The target is the omega subunit of DNA-directed RNA polymerase from Campylobacter jejuni subsp. doylei. The site is a mostly helical surface of mixed nonpolar and charged side chains, together with the strands and tail at the target's C-terminal end.

Target sequence: MDKRIEEVAAKALEKMGNDRYRLSLVVAKRAEQLANGATPLVDFDKNKNKLADIALYEIAENKITLEGLVETNR

Starting minibinder, 71 residues: SVSILPARIDGEIIRLKARKRPERLAERGDEASIREVARVSAKDMIEFDGARPSSASFIYDTVLSVLRLLQ

Predicted structure:
Amino acid sequence: MDKRIEEVAAKALEKMGNDRYRLSLVVAKRAEQLANGATPLVDFDKNKNKLADIALYEIAENKITLEGLVETNR
Amino acid sequence: SVSILPARIDGEIIRLKARKRPERLAERGDEASIREVARVSAKDMIEFDGARPSSASFIYDTVLSVLRLLQ
Repeated sequence: MDKRIEEVAAKALEKMGNDRYRLSLVVAKRAEQLANGATPLVDFDKNKNKLADIALYEIAENKITLEGLVETNR
Repeated sequence: SVSILPARIDGEIIRLKARKRPERLAERGDEASIREVARVSAKDMIEFDGARPSSASFIYDTVLSVLRLLQ
């Protein structure tokens, strides 16, 4: 289990261009979406799995695309 | 907003006003650095990405857990 999630995270990091900061933001955003009712795009139960882990799997399996970062300036 | 869950999003690609410090801190990977990244990320997501202030601890914990996993 632990080794599998570490391997998934490494794969997800590659999908995010090896940018640890970017990966952490994408996971946090997706995990929040899942917490707010979004349906997992991988076959994992939100009641049995950490939301961050589900997000990492989604990224590693190419279910999540980051189209861009929005710079907000008031 | 950052789009995390799309098949396609029509829109402009806008660069974040990126602070170079969080990128460098995440790469350092030491505990103090990754906690600072998590703190800044929670603040930025609330300010820029529409996250509710009540989500601050969830975002902080999530960012930190990911960064610890990558250590």

All structures here, and all verdicts on whether an edit strengthens, weakens or maintains binding, are computed rather than measured. At the start, the binder's third helix lays Thr62, Val63, Val66, Leu67 and Leu70 along the target helix around Leu23, Ser24 and Val27, while its first two helices gather around target Tyr21. Each variant is made from, and compared with, the working design, meaning the best one so far.

The first variant, E12K/F58L, is computed to be favorable and becomes the working design. In the binder's first strand, Glu12 has no lasting contact, whereas Lys12 pairs its backbone with target Lys63 and Thr65. In the third helix, Phe58 rests on target Ala31 and Glu32, which the smaller leucine only grazes. Strand pairing may explain the gain, but neither edit is tested alone.

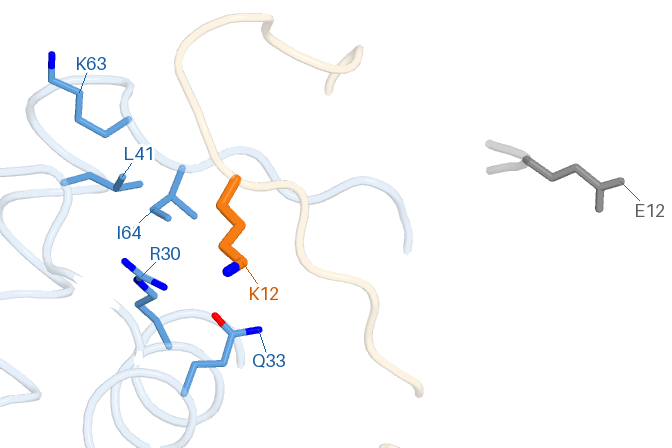
E12K near target Gln33, Lys63 and Ile64, with the old binder laid onto the new pose, the old side chain gray, the new one orange and target residues blue. Dashes in these pictures mark polar contacts in a single prediction; a bond that most other predictions lack is treated as absent in the text.

I59N/L67Q, both in the third helix, is computed to be unfavorable. Binder Ile59 leans on target Glu32, which asparagine hardly reaches. Binder Leu67 packs against target Arg20 and Ser24, and glutamine hydrogen-bonds to them instead. The binder also shifts, so the new polar bonds probably fail to repay the lost packing.

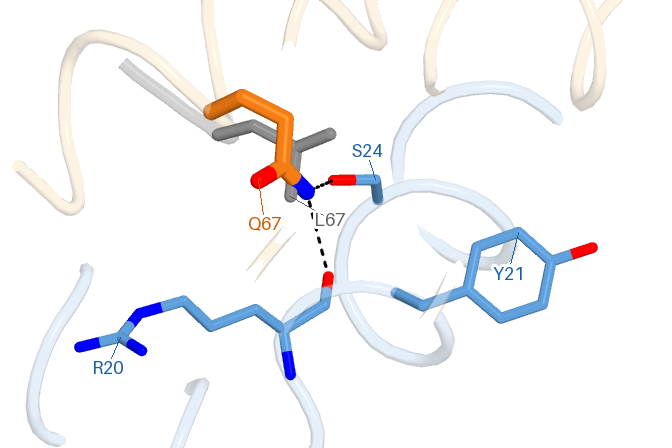
L67Q beside target Arg20, Tyr21 and Ser24.

For I14V/D49A the computed result is favorable, and both loop edits are carried forward. Binder Val14 keeps isoleucine's contact with target Lys29 but not its backbone pairing with target Thr65 and Glu67. Binder Ala49 keeps aspartate's backbone hydrogen bond to the same lysine, a bond that needs no carboxylate. These contacts do not explain the improvement.

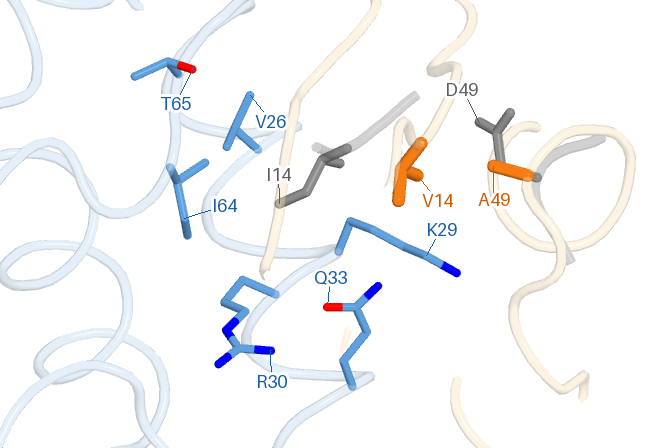
I14V and D49A with target Lys29, Gln33 and Thr65.

L16Y/I59R is computed to be strongly unfavorable. Leu16, in the binder's second strand, sits against target Leu25, Val26 and Lys29; tyrosine leaves the lysine and reaches target Leu66 and Leu69. Binder Arg59 replaces packing on target Glu32 with a salt bridge. Both sites may prefer a compact aliphatic side chain, though either edit could account for the loss.

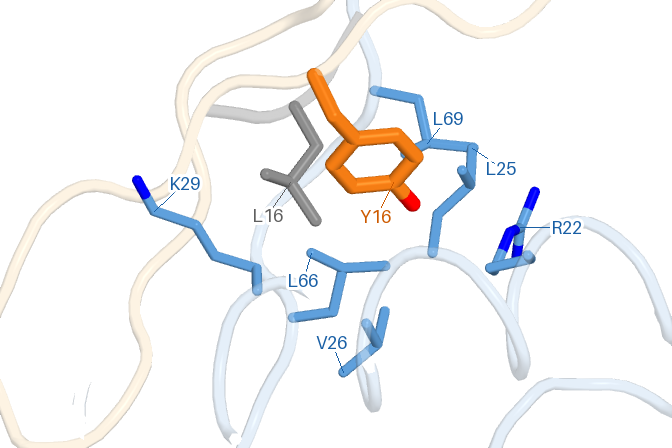
L16Y among target Leu25, Val26, Lys29, Leu66 and Leu69.

Next, I13Y/L69I is computed to be unfavorable. In the first strand, binder Tyr13 touches target Glu67 just as isoleucine does. Near the end of the third helix, position 69 moves from target Ala9 to Glu6, and elsewhere binder Arg8 loses its salt bridge to target Glu67. Beta-branched isoleucine generally suits helices less well than leucine, which might contribute.

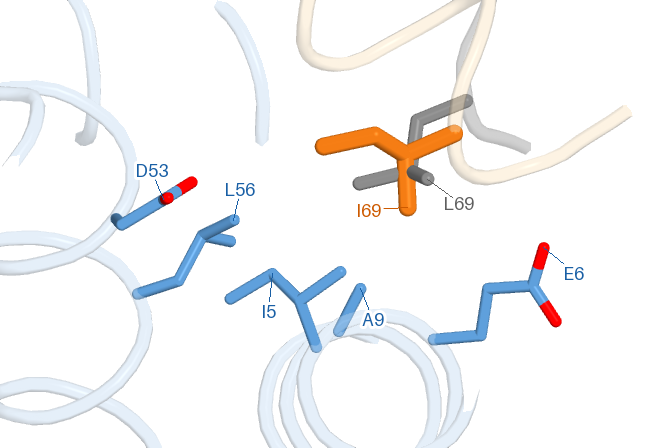
L69I near target Ile5, Glu6 and Ala9.

The computed effect of E23Q/R52K is neutral, so the working design stands. In the binder's first helix, Glu23 lies close to the like-charged target Asp19, and glutamine turns that encounter into a hydrogen bond. In the loop before the third helix, Lys52 lacks arginine's hydrogen bond to target Asn36. A gain and a loss may be cancelling.

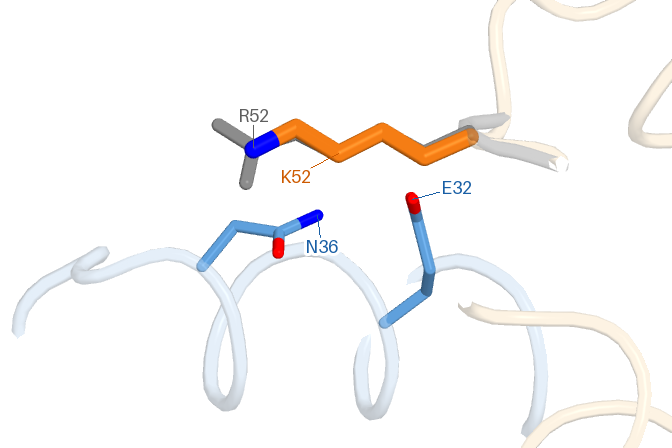
R52K with target Glu32 and Asn36.

D10Y/R52A, a pair of loop edits, is computed to be unfavorable. Binder Asp10 touches target Leu41, whereas tyrosine lodges among target Arg22, Leu25, Val26 and Leu66 in a changed pose. Binder Ala52 retains the backbone hydrogen bond to target Glu32 but loses Asn36 entirely, presumably because it is too short.

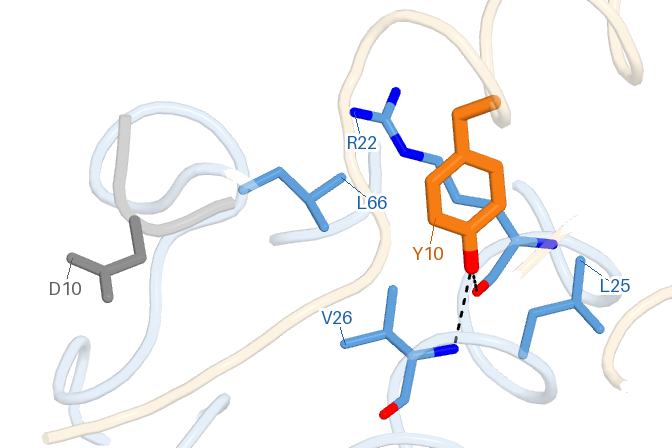
D10Y with target Arg22, Leu25, Val26 and Leu66, the old binder overlaid on the new pose.

On its own, D10Y is also computed to be unfavorable. The ring again leaves target Leu41 for the patch around Arg22, Val26 and Leu66. The binder moves, and its Pro6 and Arg8 lose backbone pairing with target Glu67 and Thr65. The tyrosine's new contacts seem to come at the expense of the surrounding interface.

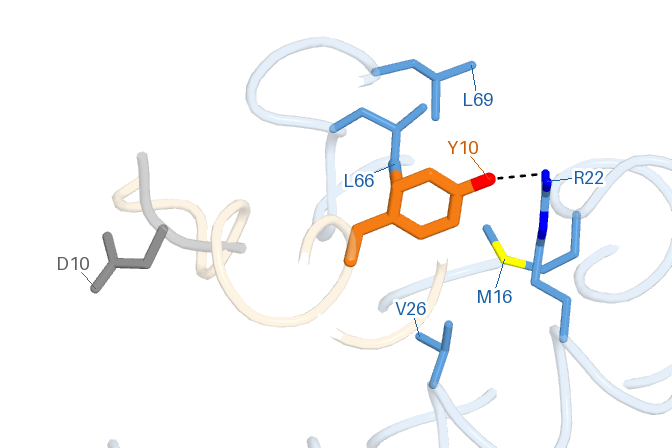
D10Y near target Met16, Arg22, Val26 and Leu69, with the old binder superposed on the new pose.

With A18Y/I59F, the computed outcome is essentially unchanged. In the second strand, binder Ala18 touches only target Tyr21; tyrosine adds a hydrogen bond to target Asp19, wider packing, and backbone pairing with target Val70 and Thr72. Binder Phe59 covers target Ala28 as well as Glu32. Pairing at binder Pro6 and Arg8 is lost, which may offset these additions.

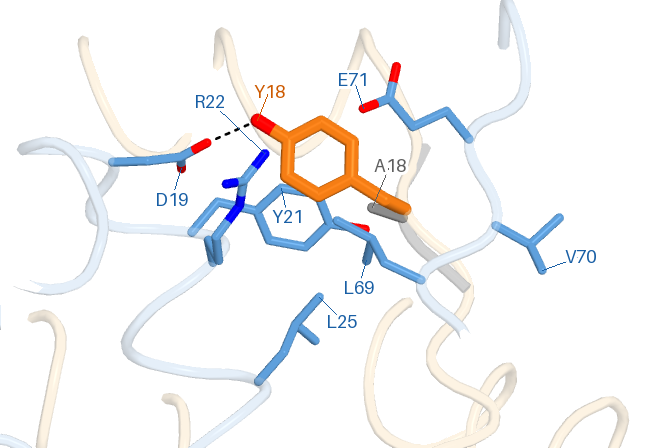
A18Y among target Asp19, Tyr21, Arg22, Leu69 and Glu71.

K17V/R19D, both in the second strand, is computed to be neutral. Binder Val17 settles on target Tyr21, which lysine only brushes. Binder Asp19 gives up arginine's backbone hydrogen bond to that tyrosine and makes only glancing contact with target Arg74. The pose changes for no net benefit, and neither edit is kept.

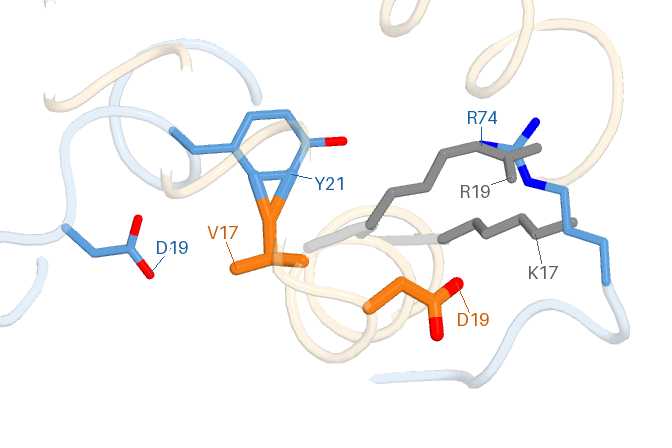
K17V and R19D near target Asp19, Tyr21 and Arg74, with the old binder laid onto the new pose.

A18F/R52K makes little computed difference. Binder Phe18 extends from target Tyr21 to Arg22, Leu25 and Leu69, and its backbone pairs with target Val70 and Thr72. Here binder Lys52 preserves the hydrogen bond to target Asn36. As with tyrosine at position 18, the extra packing is accompanied by lost pairing at binder Pro6 and Arg8.

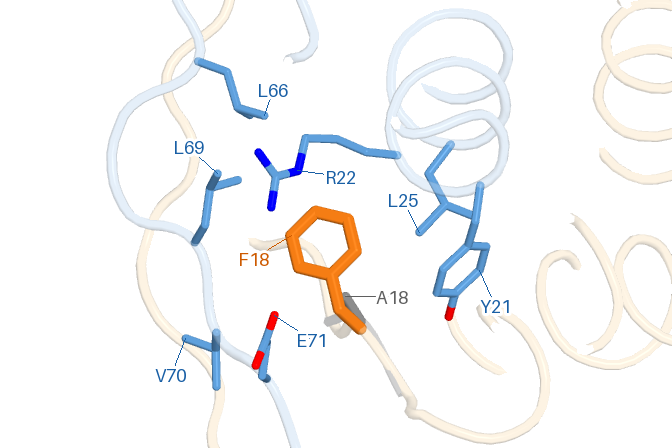
A18F with target Tyr21, Arg22, Leu25, Leu69 and Val70.

Taken alone, R52K is computed to be unfavorable. Lysine still lies against target Asn36 and keeps the backbone bond to target Glu32, but the hydrogen bond to the asparagine disappears. Arginine's longer, branched end probably makes that bond more reliably. This also suggests that E23Q and A18F each make up for a cost when paired with R52K.

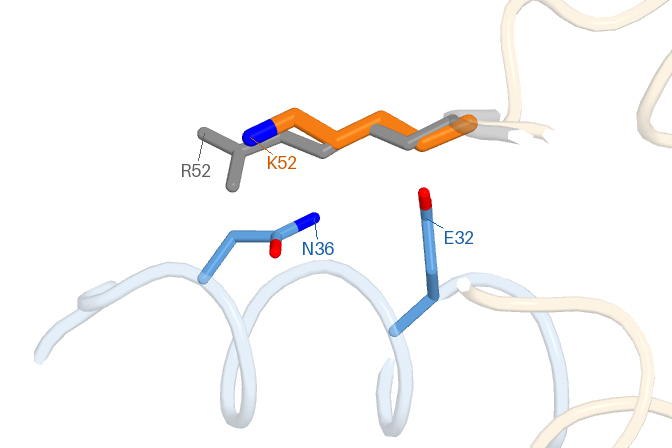
R52K beside target Glu32 and Asn36.

R8N/V66Y is computed to be unfavorable by a wide margin. Binder Arg8, in the N-terminal loop, has a salt bridge to target Glu67 and backbone pairing with target Thr65; asparagine has neither. In the third helix, Val66 fits against target Leu23, Ser24 and Val27, while tyrosine leaves Leu23 and stretches to target Ala52, Asp53 and Leu56. The binder is displaced, so the ring may be too large, although the lost arginine could matter too.

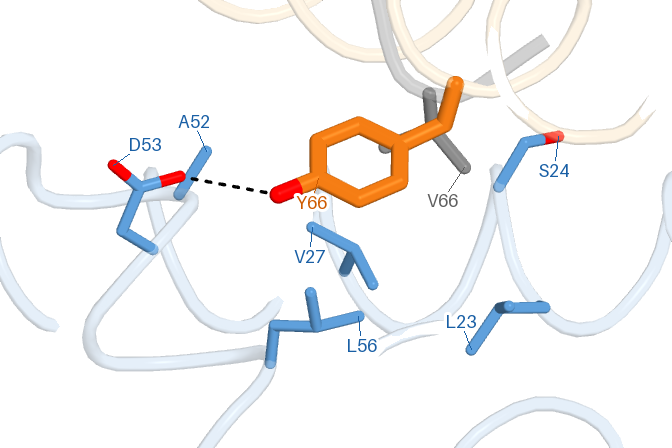
V66Y among target Leu23, Ser24, Val27, Asp53 and Leu56.

For S1H/L16P, the computed effect is neutral. At the binder's N-terminus, histidine drops serine's contact with target Asn73. Binder Pro16 leaves target Leu25, Val26 and Lys29 for Tyr21 as the pose rearranges. Proline usually disrupts strands, but new packing by binder Leu5 around target Ile64 may compensate, so leucine at position 16 does not appear indispensable.

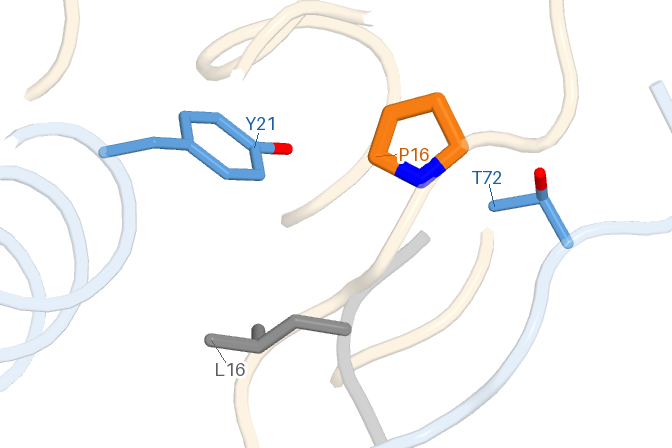
L16P near target Tyr21 and Thr72, the old binder overlaid on the new pose.

The computed result for P22F/V37W is strongly unfavorable. Binder Pro22 and Val37, in the first and second helices, both rest on target Tyr21. Their replacements still do, and tryptophan also reaches target Arg20 and hydrogen-bonds to Ser24. However, binder Ala18 and Ala26 lose target Tyr21, and binder Leu70 loses target Leu23. Together, the large rings probably crowd out their neighbors.

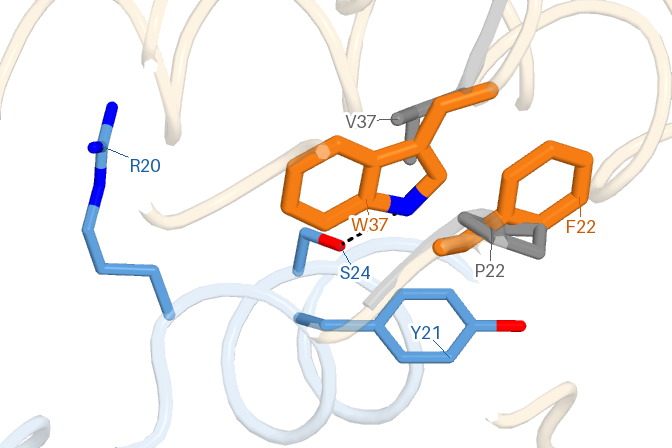
P22F and V37W around target Arg20, Tyr21 and Ser24.

E23R is computed to be slightly favorable and joins the working design. In the first helix, arginine keeps the packing on target Tyr21 and replaces a like-charge approach to target Asp19 with salt bridges to both Asp19 and Glu71. Charge complementarity is the likely benefit. The strand pairing also changes: binder Gly11 takes over target Thr65 from binder Arg8, and binder Lys12 gains a salt bridge to target Glu67.

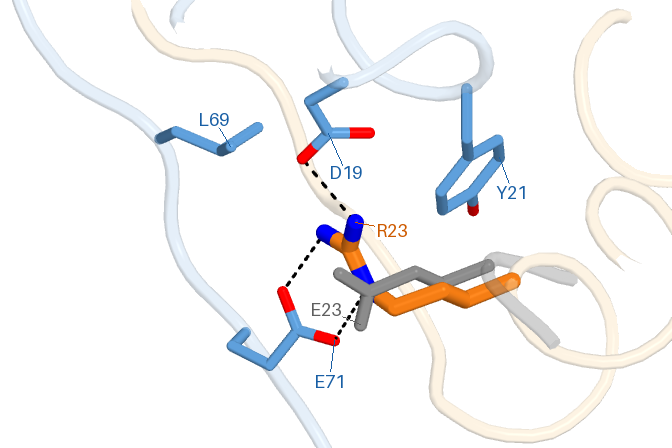
E23R with target Asp19, Tyr21, Leu69 and Glu71.

R15E/A18F is computed to be unfavorable. Binder Arg15, between the strands, lies on target Val70, whereas glutamate finds no stable partner. In this working design, binder Ala18 already pairs with the backbone of target Val70 and Thr72. Phenylalanine loses that pairing and sits on target Asp19, Tyr21 and Arg22 in a shifted pose. The effect of a ring here seems to depend on its surroundings, and R15E may share the blame.

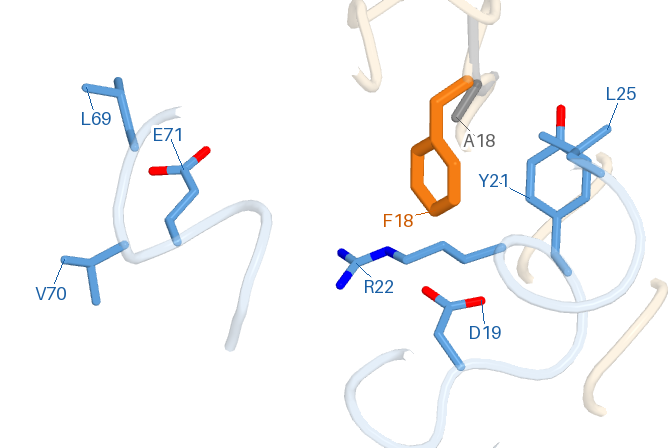
A18F near target Asp19, Tyr21, Arg22 and Val70.

With R8A/K12N, the computed outcome is unfavorable. Binder Arg8 no longer has a steady contact, and alanine only skims the target. Binder Asn12 loses lysine's salt bridge to target Glu67 and its backbone bond to target Gln33. The binder moves, and its Gly11 comes unpaired from target Thr65. The contacts point toward K12N, though no variant isolates it.

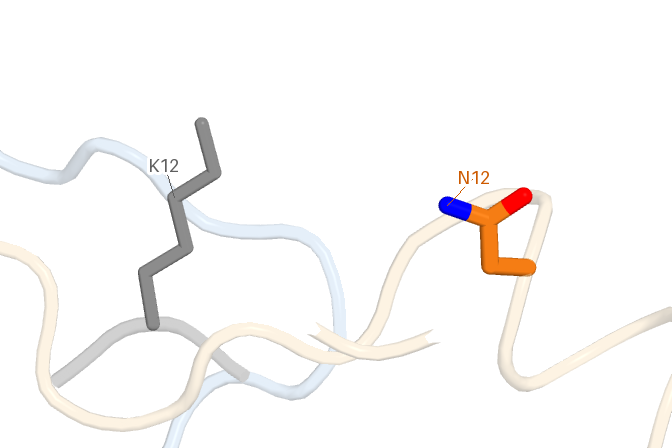
K12N with the old binder laid onto the new pose and no target residue close enough to draw.

S3G/R15K is computed to be neutral and is not kept. Position 3, in the binder's N-terminal loop, has no persistent contact as serine or glycine. Binder Lys15 lies on target Val70 as arginine does, suggesting that either long, basic side chain can serve.

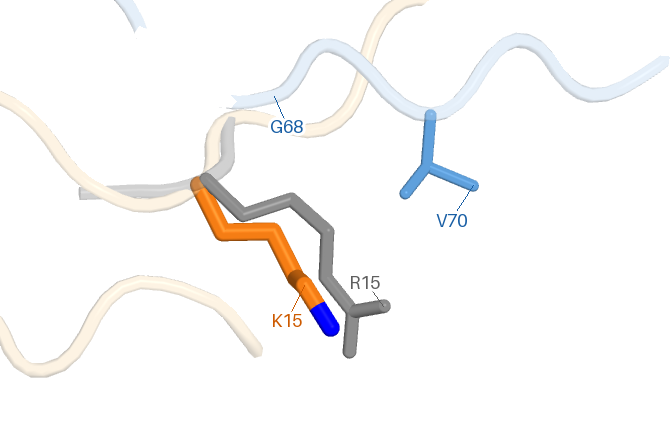
R15K beside target Gly68 and Val70.

The best design overall carries E12K/I14V/E23R/D49A/F58L. It is computed to be far more favorable than the start, and its interface is predicted with confidence.

Final sequence: SVSILPARIDGKIVRLKARKRPRRLAERGDEASIREVARVSAKDMIEFAGARPSSASLIYDTVLSVLRLLQ

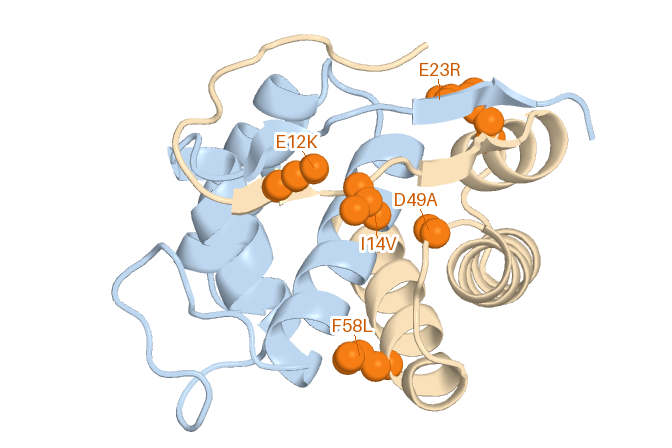
The final complex, with the target pale blue, the binder pale orange and side chains that differ from the start as orange spheres.

The predictions favor a binder that combines helical packing with backbone pairing along the target's C-terminal strands. On the third helix, that means compact, largely aliphatic side chains: binder Thr62, Val63, Val66, Leu67 and Leu70 cover the target helix from Arg20 to Ala28, with binder Leu58 and Ile59 on target Glu32. Binder Gly11, Ile13, Leu16, Ala18 and Lys20 pair with the target backbone from Thr65 to Thr72, while the isoleucine and leucine add nonpolar packing around target Val26 and Leu66. Target Tyr21 is well served by small neighbors such as binder Pro22, Ala26 and Val37.

Among polar positions, the predictions prefer binder Arg23 facing target Asp19 and Glu71, and binder Arg52 reaching target Asn36, each supported by a single edit. Binder Lys12 near target Glu67 is supported only by paired edits. The predictions argue against tyrosine at binder position 10 and, with the same caution about pairs, against large rings at 16, 22, 37 and 66 and polar replacements at 59 and 67. Extra contacts at one side chain often coincide with losses elsewhere, so judge each edit by the whole modelled interface.